A nanobody against a DUF1292 domain protein

The target, a DUF1292 domain-containing protein from the Terrabacteria group: MSRISIKNMDGTMEEVDLVNAFKINELNKRFVILSKGESAGEGMSKIYVSEFIENEPGVYSLVGIKDDQIWQRVKEAMKQIVES

The starting nanobody: QVQLQESGGGLVEAGGSLRLSCLGSGLIDNYLVTGWFRQAPGKEREFVASIFNNGVSTNYADSVKGRFTISRDNAKNTVYLQMSSLKPEDTAVYYCAGVRSDLLMVWGQGTQVTVSS

Predicted structure:
Amino acid sequence: MSRISIKNMDGTMEEVDLVNAFKINELNKRFVILSKGESAGEGMSKIYVSEFIENEPGVYSLVGIKDDQIWQRVKEAMKQIVES
Amino acid sequence: QVQLQESGGGLVEAGGSLRLSCLGSGLIDNYLVTGWFRQAPGKEREFVASIFNNGVSTNYADSVKGRFTISRDNAKNTVYLQMSSLKPEDTAVYYCAGVRSDLLMVWGQGTQVTVSS
């Protein structure tokens, strides 16, 4: 799957690109890497990383990463992937 | 300055094959995910395929699954897109893209693929 629907808290739907996904075993949590097509300057776009729940096939809700310790661990995991 | 540079595009008959290459200085060291998007005239850019820098996971758009294969060669610091069973609707500019760990996606300049009937 590459184009997925995200259900927002207000019940509205948006379609985004699922670039890829990864799991952090220490947390027993899965995270998606999403692109919404938003520019971040010349030759660059913004990327979103979020935990998710699949409500129905192809329909997801994002769980924001609000816990600082979880967010720090997510940043470390992404850095380890780059450095591995 | 890190740059992603695509090559391998061209004109090919339907049913044919092409291999695109994406070369980037420090691909292994700079990106957690590298992949391909494409844009046909008058359409939005769409995701095609991606691979994690460490090679463990790939993702494909449904429209190309079974026909396209993404791979990487660490010795050459290169990511490939092997395209087979090409169709006219695959005609597009293909862009290599890399996702950095600071949540920015960097785009290459694109290479044209034209599939004639």

Residues are numbered sequentially along each chain, not by an antibody scheme. Structures and changes in binding are all predicted here, and none has been measured. Each design is compared with its parent, the best design up to that point.

The site takes in the target's N-terminus, a strand running from Asp17 to Phe22, a loop from Gly43 to Ile47, and a helix bearing Met78, Ile81 and Val82. At the start, the binder's CDR2 and framework Phe47 meet the strand. CDR3 and framework Trp107 run along the loop, making backbone hydrogen bonds, while Leu32 of CDR1 rests on the helix.

Design 1. The variant combining F52Y in CDR2 with L104V in CDR3 is predicted to perform far worse than its parent, the starting nanobody. The binder's Phe52 normally sits among target Asn20, Ala21, Phe22, Ile33 and Ile81, whereas its Leu104 only grazes the target loop. The variant cannot be placed reliably on the target, so there are no new contacts to read. A tyrosine hydroxyl may be hard to accommodate in that largely nonpolar pocket, but the shorter side chain at 104 could also be responsible.

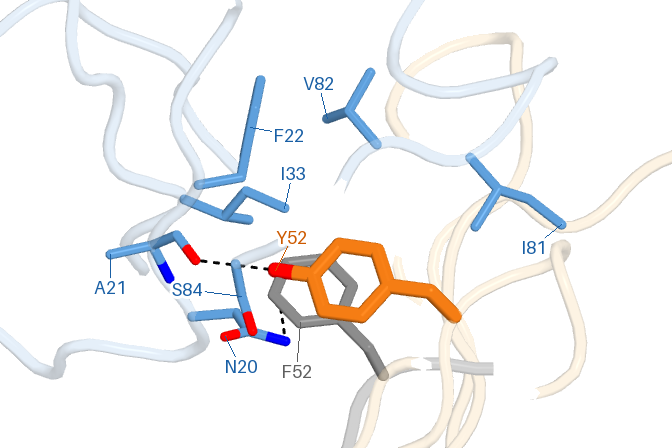
F52Y, with the old side chain in gray, the new one in orange, and target residues including Asn20, Phe22, Ile33 and Ile81 in blue. In every panel, a dashed line is a polar contact in that particular model; the text follows the consensus of the predictions, so the two can differ.

Design 2. S50K, in CDR2, likely diminishes binding severely, according to the model. The binder's Ser50 lies against target Val19 and hydrogen-bonds to its backbone and to Asn20. With lysine, no dependable binding mode emerges. My reading is that this close approach to the strand needs a side chain that is both small and able to hydrogen-bond, and lysine is too long and would bring a charge into a tight space.

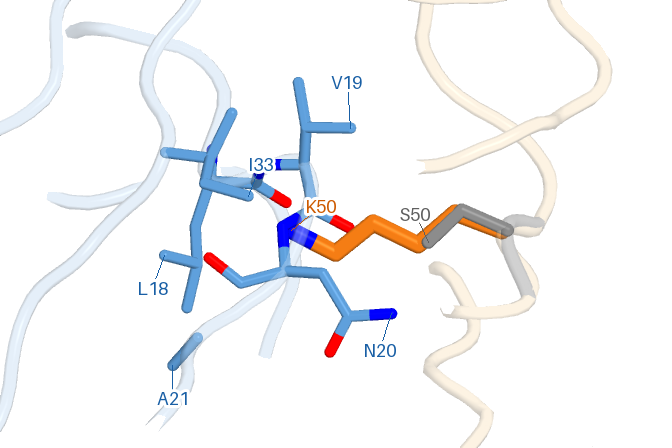
S50K, laid onto the parent's pose, near target Leu18, Val19, Asn20 and Ile33.

Design 3. With S50H in CDR2 and S101W in CDR3, the binder's hold is expected to loosen greatly. Again the complex is too uncertain to interpret. Histidine can hydrogen-bond, but its ring is unlikely to fit where Ser50 meets target Val19 and Asn20. The binder's Ser101 only brushes target Met78 and Val82, and since another substitution at 50 was so damaging alone, we learn little about tryptophan at 101.

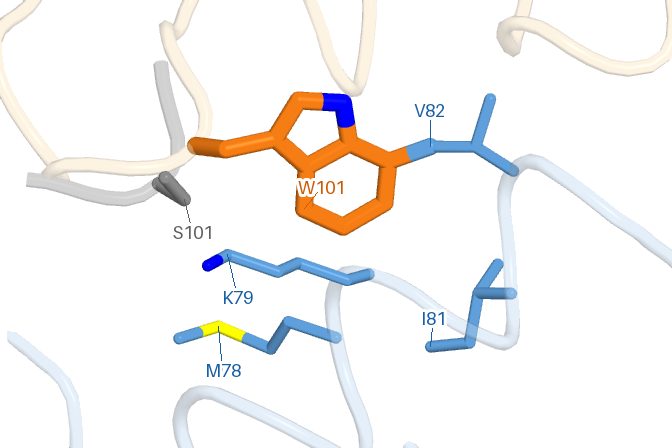
S101W beside target Met78, Lys79, Ile81 and Val82.

Design 4. L103F, in CDR3, is predicted to reduce affinity relative to the parent. The binder's Leu103 pairs its backbone with that of target Ile47 and packs against Ile47, Val49 and Met78. Phenylalanine keeps all this and also reaches target Trp71 and Lys75, but the binder's Val106 loses its packing on target Met44. The larger, rigid ring may shift CDR3 along the loop; touching more of the target need not mean fitting it better.

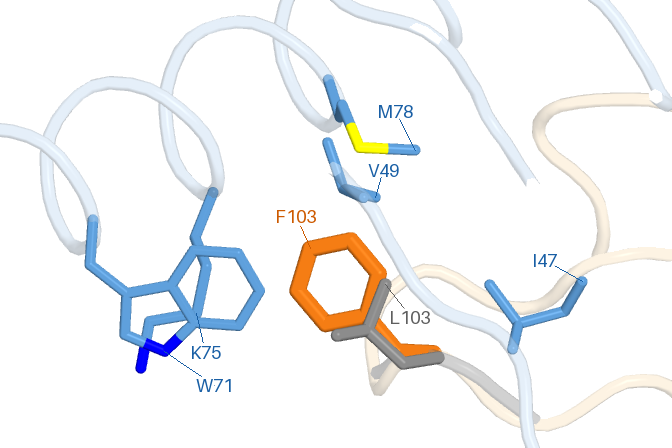
L103F among target Ile47, Val49, Trp71, Lys75 and Met78.

Design 5. Carrying N53S and S57Q, both in CDR2, the variant performs better than the parent in the prediction. The binder's Asn53 had hydrogen-bonded to the backbone of target Val82, and serine makes no lasting contact in its place. At 57, the serine's hydrogen bond to target Asn20 gives way to one made by the glutamine's backbone. These contacts do not explain the gain, and I cannot assign it to either mutation. Both are carried forward in the new parent.

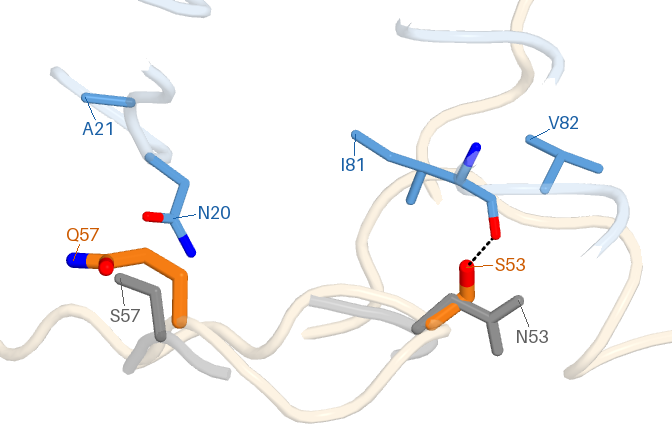
N53S and S57Q, with target Asn20, Ala21, Ile81 and Val82.

Design 6. The model suggests that V99T with S101G, both in CDR3, weakens binding. Threonine packs on target Ile47 as valine did, and neither serine nor glycine at 101 has a steady partner. Nearby, the binder's Met105 trades its packing on target Ser45 for Val19. A hydroxyl against isoleucine could be unfavorable, or glycine could make CDR3 too flexible; the pair does not separate these possibilities.

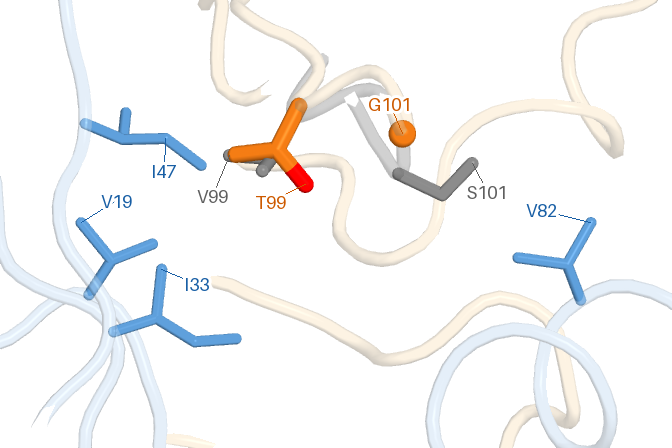
V99T and S101G, with target Val19, Ile33, Ile47 and Val82.

Design 7. When N59G in CDR2 is paired with L104N in CDR3, the modelled grip on the target slackens drastically. In the parent, the binder's Asn59 hydrogen-bonds to the backbone of target Met1, Leu18 and Val19 and packs on Asn20, while its Leu104 now rests on target Met44. The variant finds no convincing placement. Glycine removes an amide well suited to exposed backbone, and asparagine puts a polar group against methionine, so either could account for the loss.

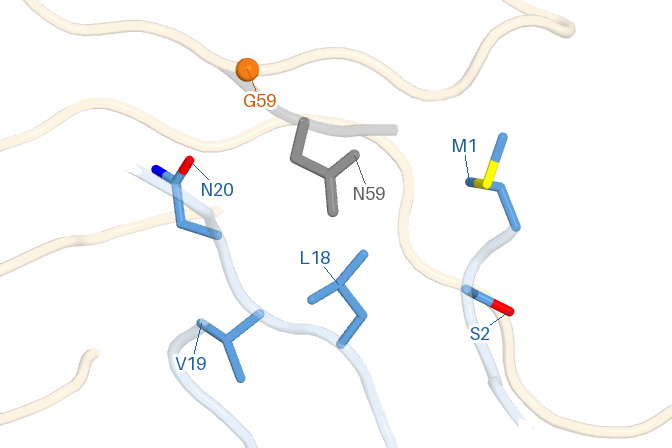
N59G near target Met1, Ser2, Leu18, Val19 and Asn20.

Design 8. L32E in CDR1, together with S50V in CDR2, is predicted to cut affinity sharply. The binder's Leu32 had packed on target Met78, and Ser50 had bonded to the strand; the variant's own contacts cannot be established. Glutamate would bring a charge to a nonpolar helix face, and valine, though compact, lacks serine's hydroxyl. Both are plausible liabilities, and neither is isolated.

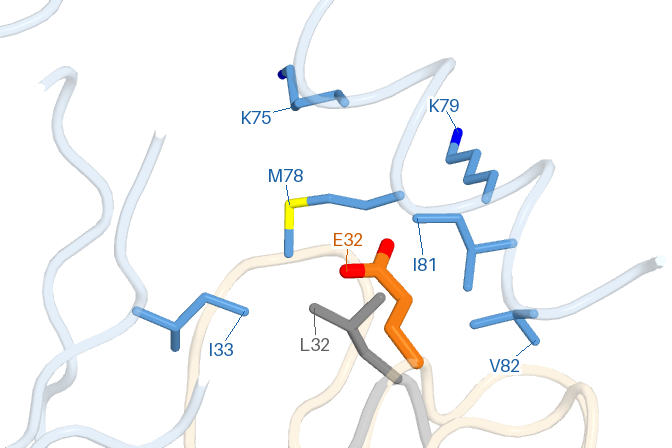
L32E near target Ile33, Met78, Ile81 and Val82.

Design 9. The variant with Q57V in CDR2 and L104E in CDR3 fares much worse than the parent in the calculation. Valine retains the backbone hydrogen bond to target Asn20, and glutamate still lies against target Met44, although the binder's Trp107 no longer packs on target Gly43. That is little visible change for so large an effect. A carboxylate may be a poor partner for methionine, and every replacement of Leu104 so far has accompanied a large loss, but always alongside another mutation.

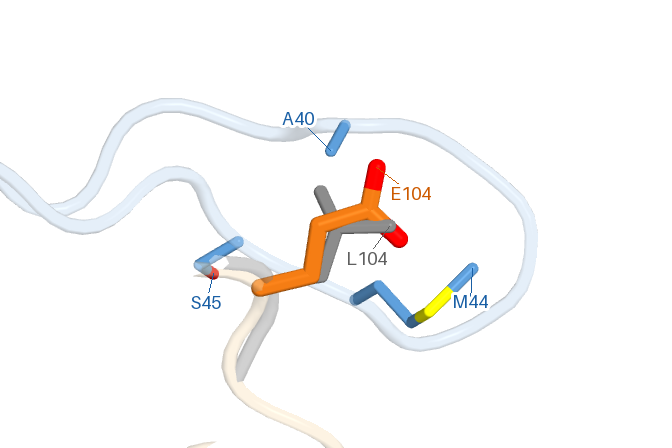
L104E beside target Ala40, Met44 and Ser45.

Design 10. V33A in CDR1 plus L103G in CDR3 likely leaves binding about where it was, by the model's account. The binder's Val33 only skimmed target Val19 and Ile33, and alanine has no stable contact. Glycine at 103 keeps the backbone pairing with target Ile47 but gives up leucine's packing on Ile47, Val49 and Trp71, and the binder's Met105 stops packing on target Ser45. The contacts do not show why these losses cost so little. The parent is retained.

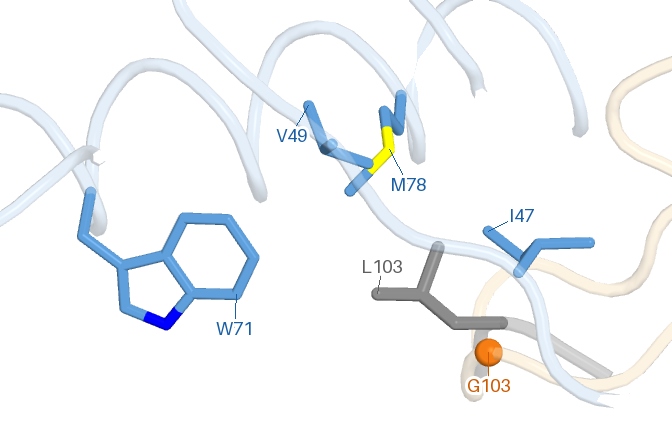
L103G, with target Ile47, Val49, Trp71 and Met78.

Design 11. With V106D in CDR3, the binder's hold is expected to stay much the same. Valine packed on target Met44, whereas aspartate makes only glancing contact with Gly43 and Met44. This position probably lies at the rim, where a charge can face solvent and the packing is worth little. The mutation is not kept.

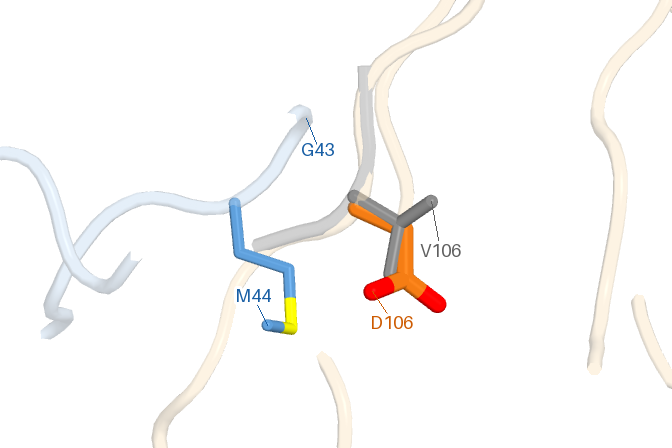
V106D next to target Gly43 and Met44.

Design 12. L103G on its own is predicted to reduce affinity greatly. As in design 10, the backbone bond to target Ile47 survives while the packing on Ile47, Val49 and Trp71 disappears. Emptying that hydrophobic patch seems costly when the binder keeps Val33. The comparison implies that V33A somehow offset the loss, though the contacts offer no mechanism, and it warns against judging a mutation from a double mutant.

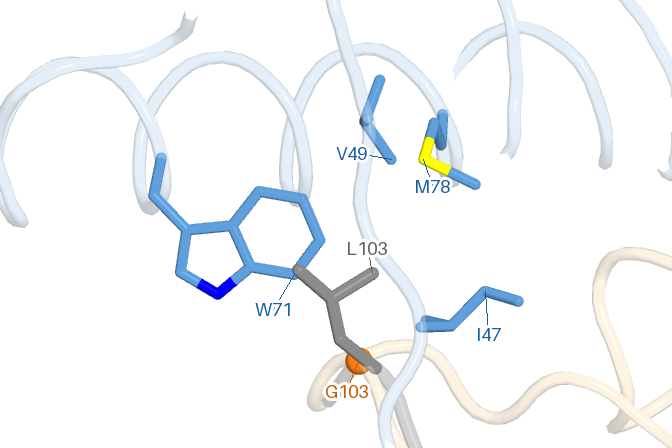
L103G facing target Ile47, Val49, Trp71 and Met78.

Design 13. Combining N54Q in CDR2 with L103A in CDR3 gives a variant computed to perform far below the parent. The binder's Asn54 scarcely reached target Ile81, and glutamine merely brushes Lys79, Ile81 and Val82. Alanine keeps the backbone bond and packing with target Ile47 but falls short of Val49 and Trp71. Given design 12, and with Val33 still in the binder, I suspect the truncation at 103, although N54Q may contribute.

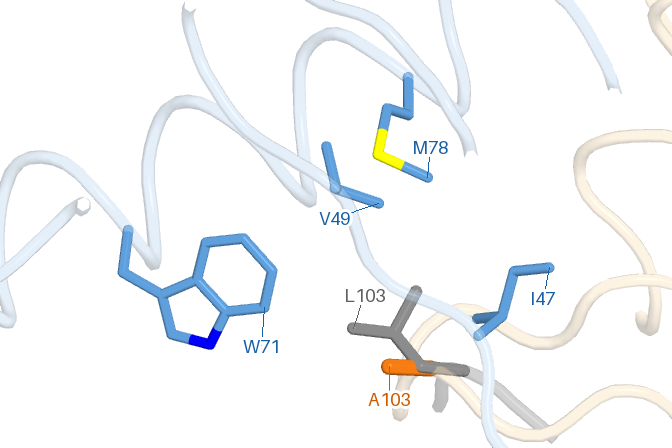
L103A near target Ile47, Val49, Trp71 and Met78.

Design 14. From what the model says, D29S with Y31L, both in CDR1, likely enhances binding. Neither original residue had a steady contact, and the replacements come only marginally within reach of target Val82. Meanwhile, the binder's Trp107 loses its backbone bond to target Gly43 and its packing on Gly43 and Met44. The contacts therefore do not account for the improvement, which might reflect a change in CDR1's shape or charge. Both mutations pass into the new parent.

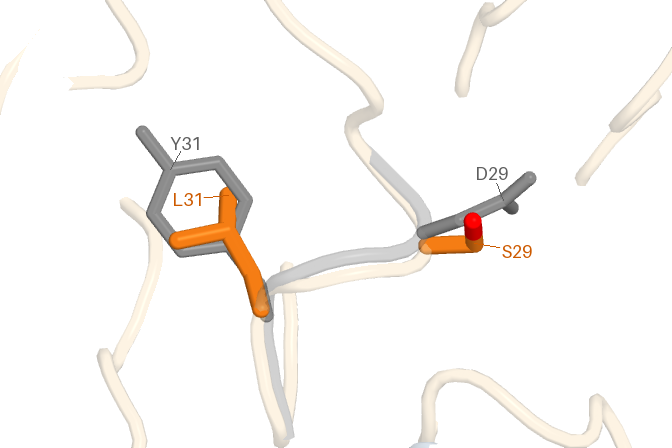
D29S and Y31L, with no target residue close enough to be drawn.

Design 15. Given N30G in CDR1, the predicted hold on the target is essentially unchanged. Asparagine and glycine alike sit at the fringe of target Val82, so there is apparently little for this side chain to contribute. The parent stands.

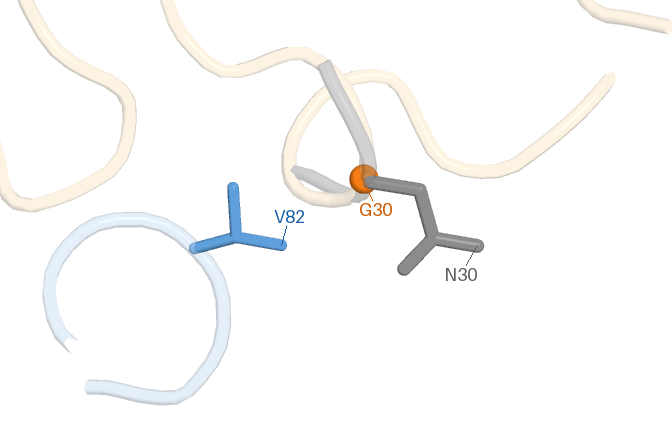
N30G near target Val82.

Design 16. G55V, in CDR2, is predicted to preserve affinity. Neither residue engages the target consistently, and the loop seems able to accept a branched side chain without benefiting from it. This mutation is also left behind.

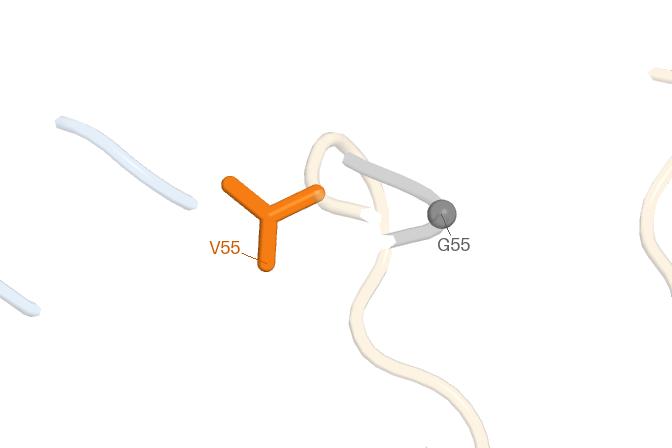
G55V, with no target residue near enough to be shown.

Design 17. The S101I variant, altered in CDR3, outperforms the parent in the prediction. Serine had no persistent contact, whereas isoleucine packs on target Met78 and Lys79. As the only mutation, it earns the credit, most likely by covering nonpolar helix surface offered by the methionine and the aliphatic stem of the lysine. It is kept.

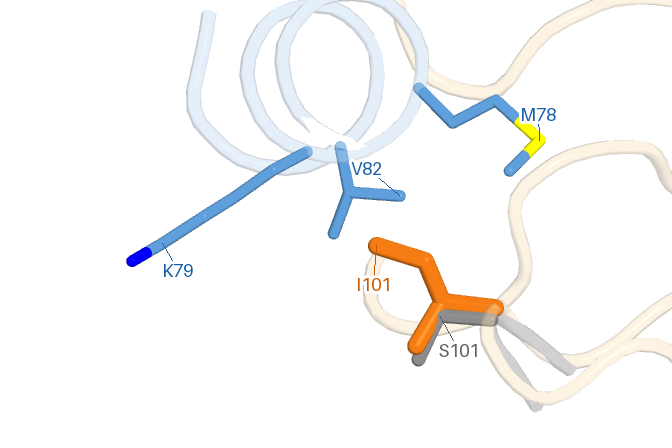
S101I with target Met78, Lys79 and Val82.

The best design overall is design 17, which carries D29S, Y31L, N53S, S57Q and S101I: QVQLQESGGGLVEAGGSLRLSCLGSGLISNLLVTGWFRQAPGKEREFVASIFSNGVQTNYADSVKGRFTISRDNAKNTVYLQMSSLKPEDTAVYYCAGVRIDLLMVWGQGTQVTVSS

It is predicted to bind far better than the starting nanobody, and its interface is modelled with confidence. In this complex the binder's Ser53 hydrogen-bonds to the backbone of target Ile81, and its Leu32 packs on target Ile33, Met78, Ile81 and Val82. The framework contributes too, with Phe37 against target Asp17 and Glu44 in a salt bridge with target Arg3.

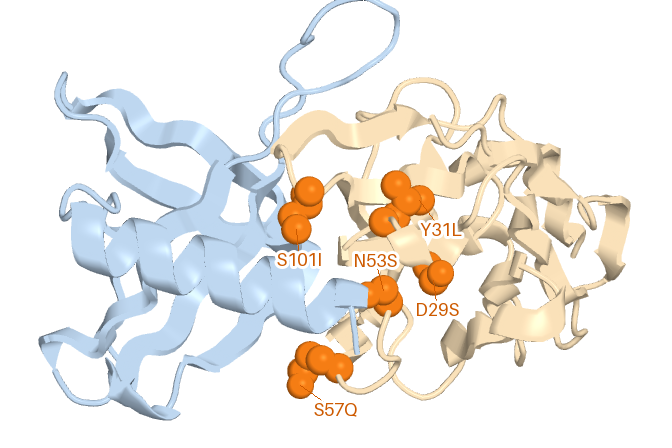
The whole final complex, with the target in pale blue, the binder in pale orange and the side chains that differ from the start as orange spheres.

What the predictions favor is a binder that meets the target's exposed backbone with hydrogen bonds and covers its nonpolar patches with side chains of the right size. At the strand around target Val19 and Asn20, that means a small hydroxyl at binder position 50 and, on less direct evidence, asparagine at 59 and phenylalanine at 52. CDR3 should keep its backbone pairing with target Ser45 and Ile47, with leucine at 103 reaching Val49 and Trp71 and isoleucine at 101 against Met78 and Lys79. Leucine is the safer choice at binder positions 32 and 104, as is valine at 99, though none was changed alone. Serine at 53 with glutamine at 57, and serine at 29 with leucine at 31, are favored as pairs, while positions 30, 55 and 106 tolerate the changes tried. The predictions argue against bulk or charge at 50, an aromatic ring at 103, and shortening 103 while the binder retains Val33. More tentatively, they disfavor polar groups pressed against the target's nonpolar patches.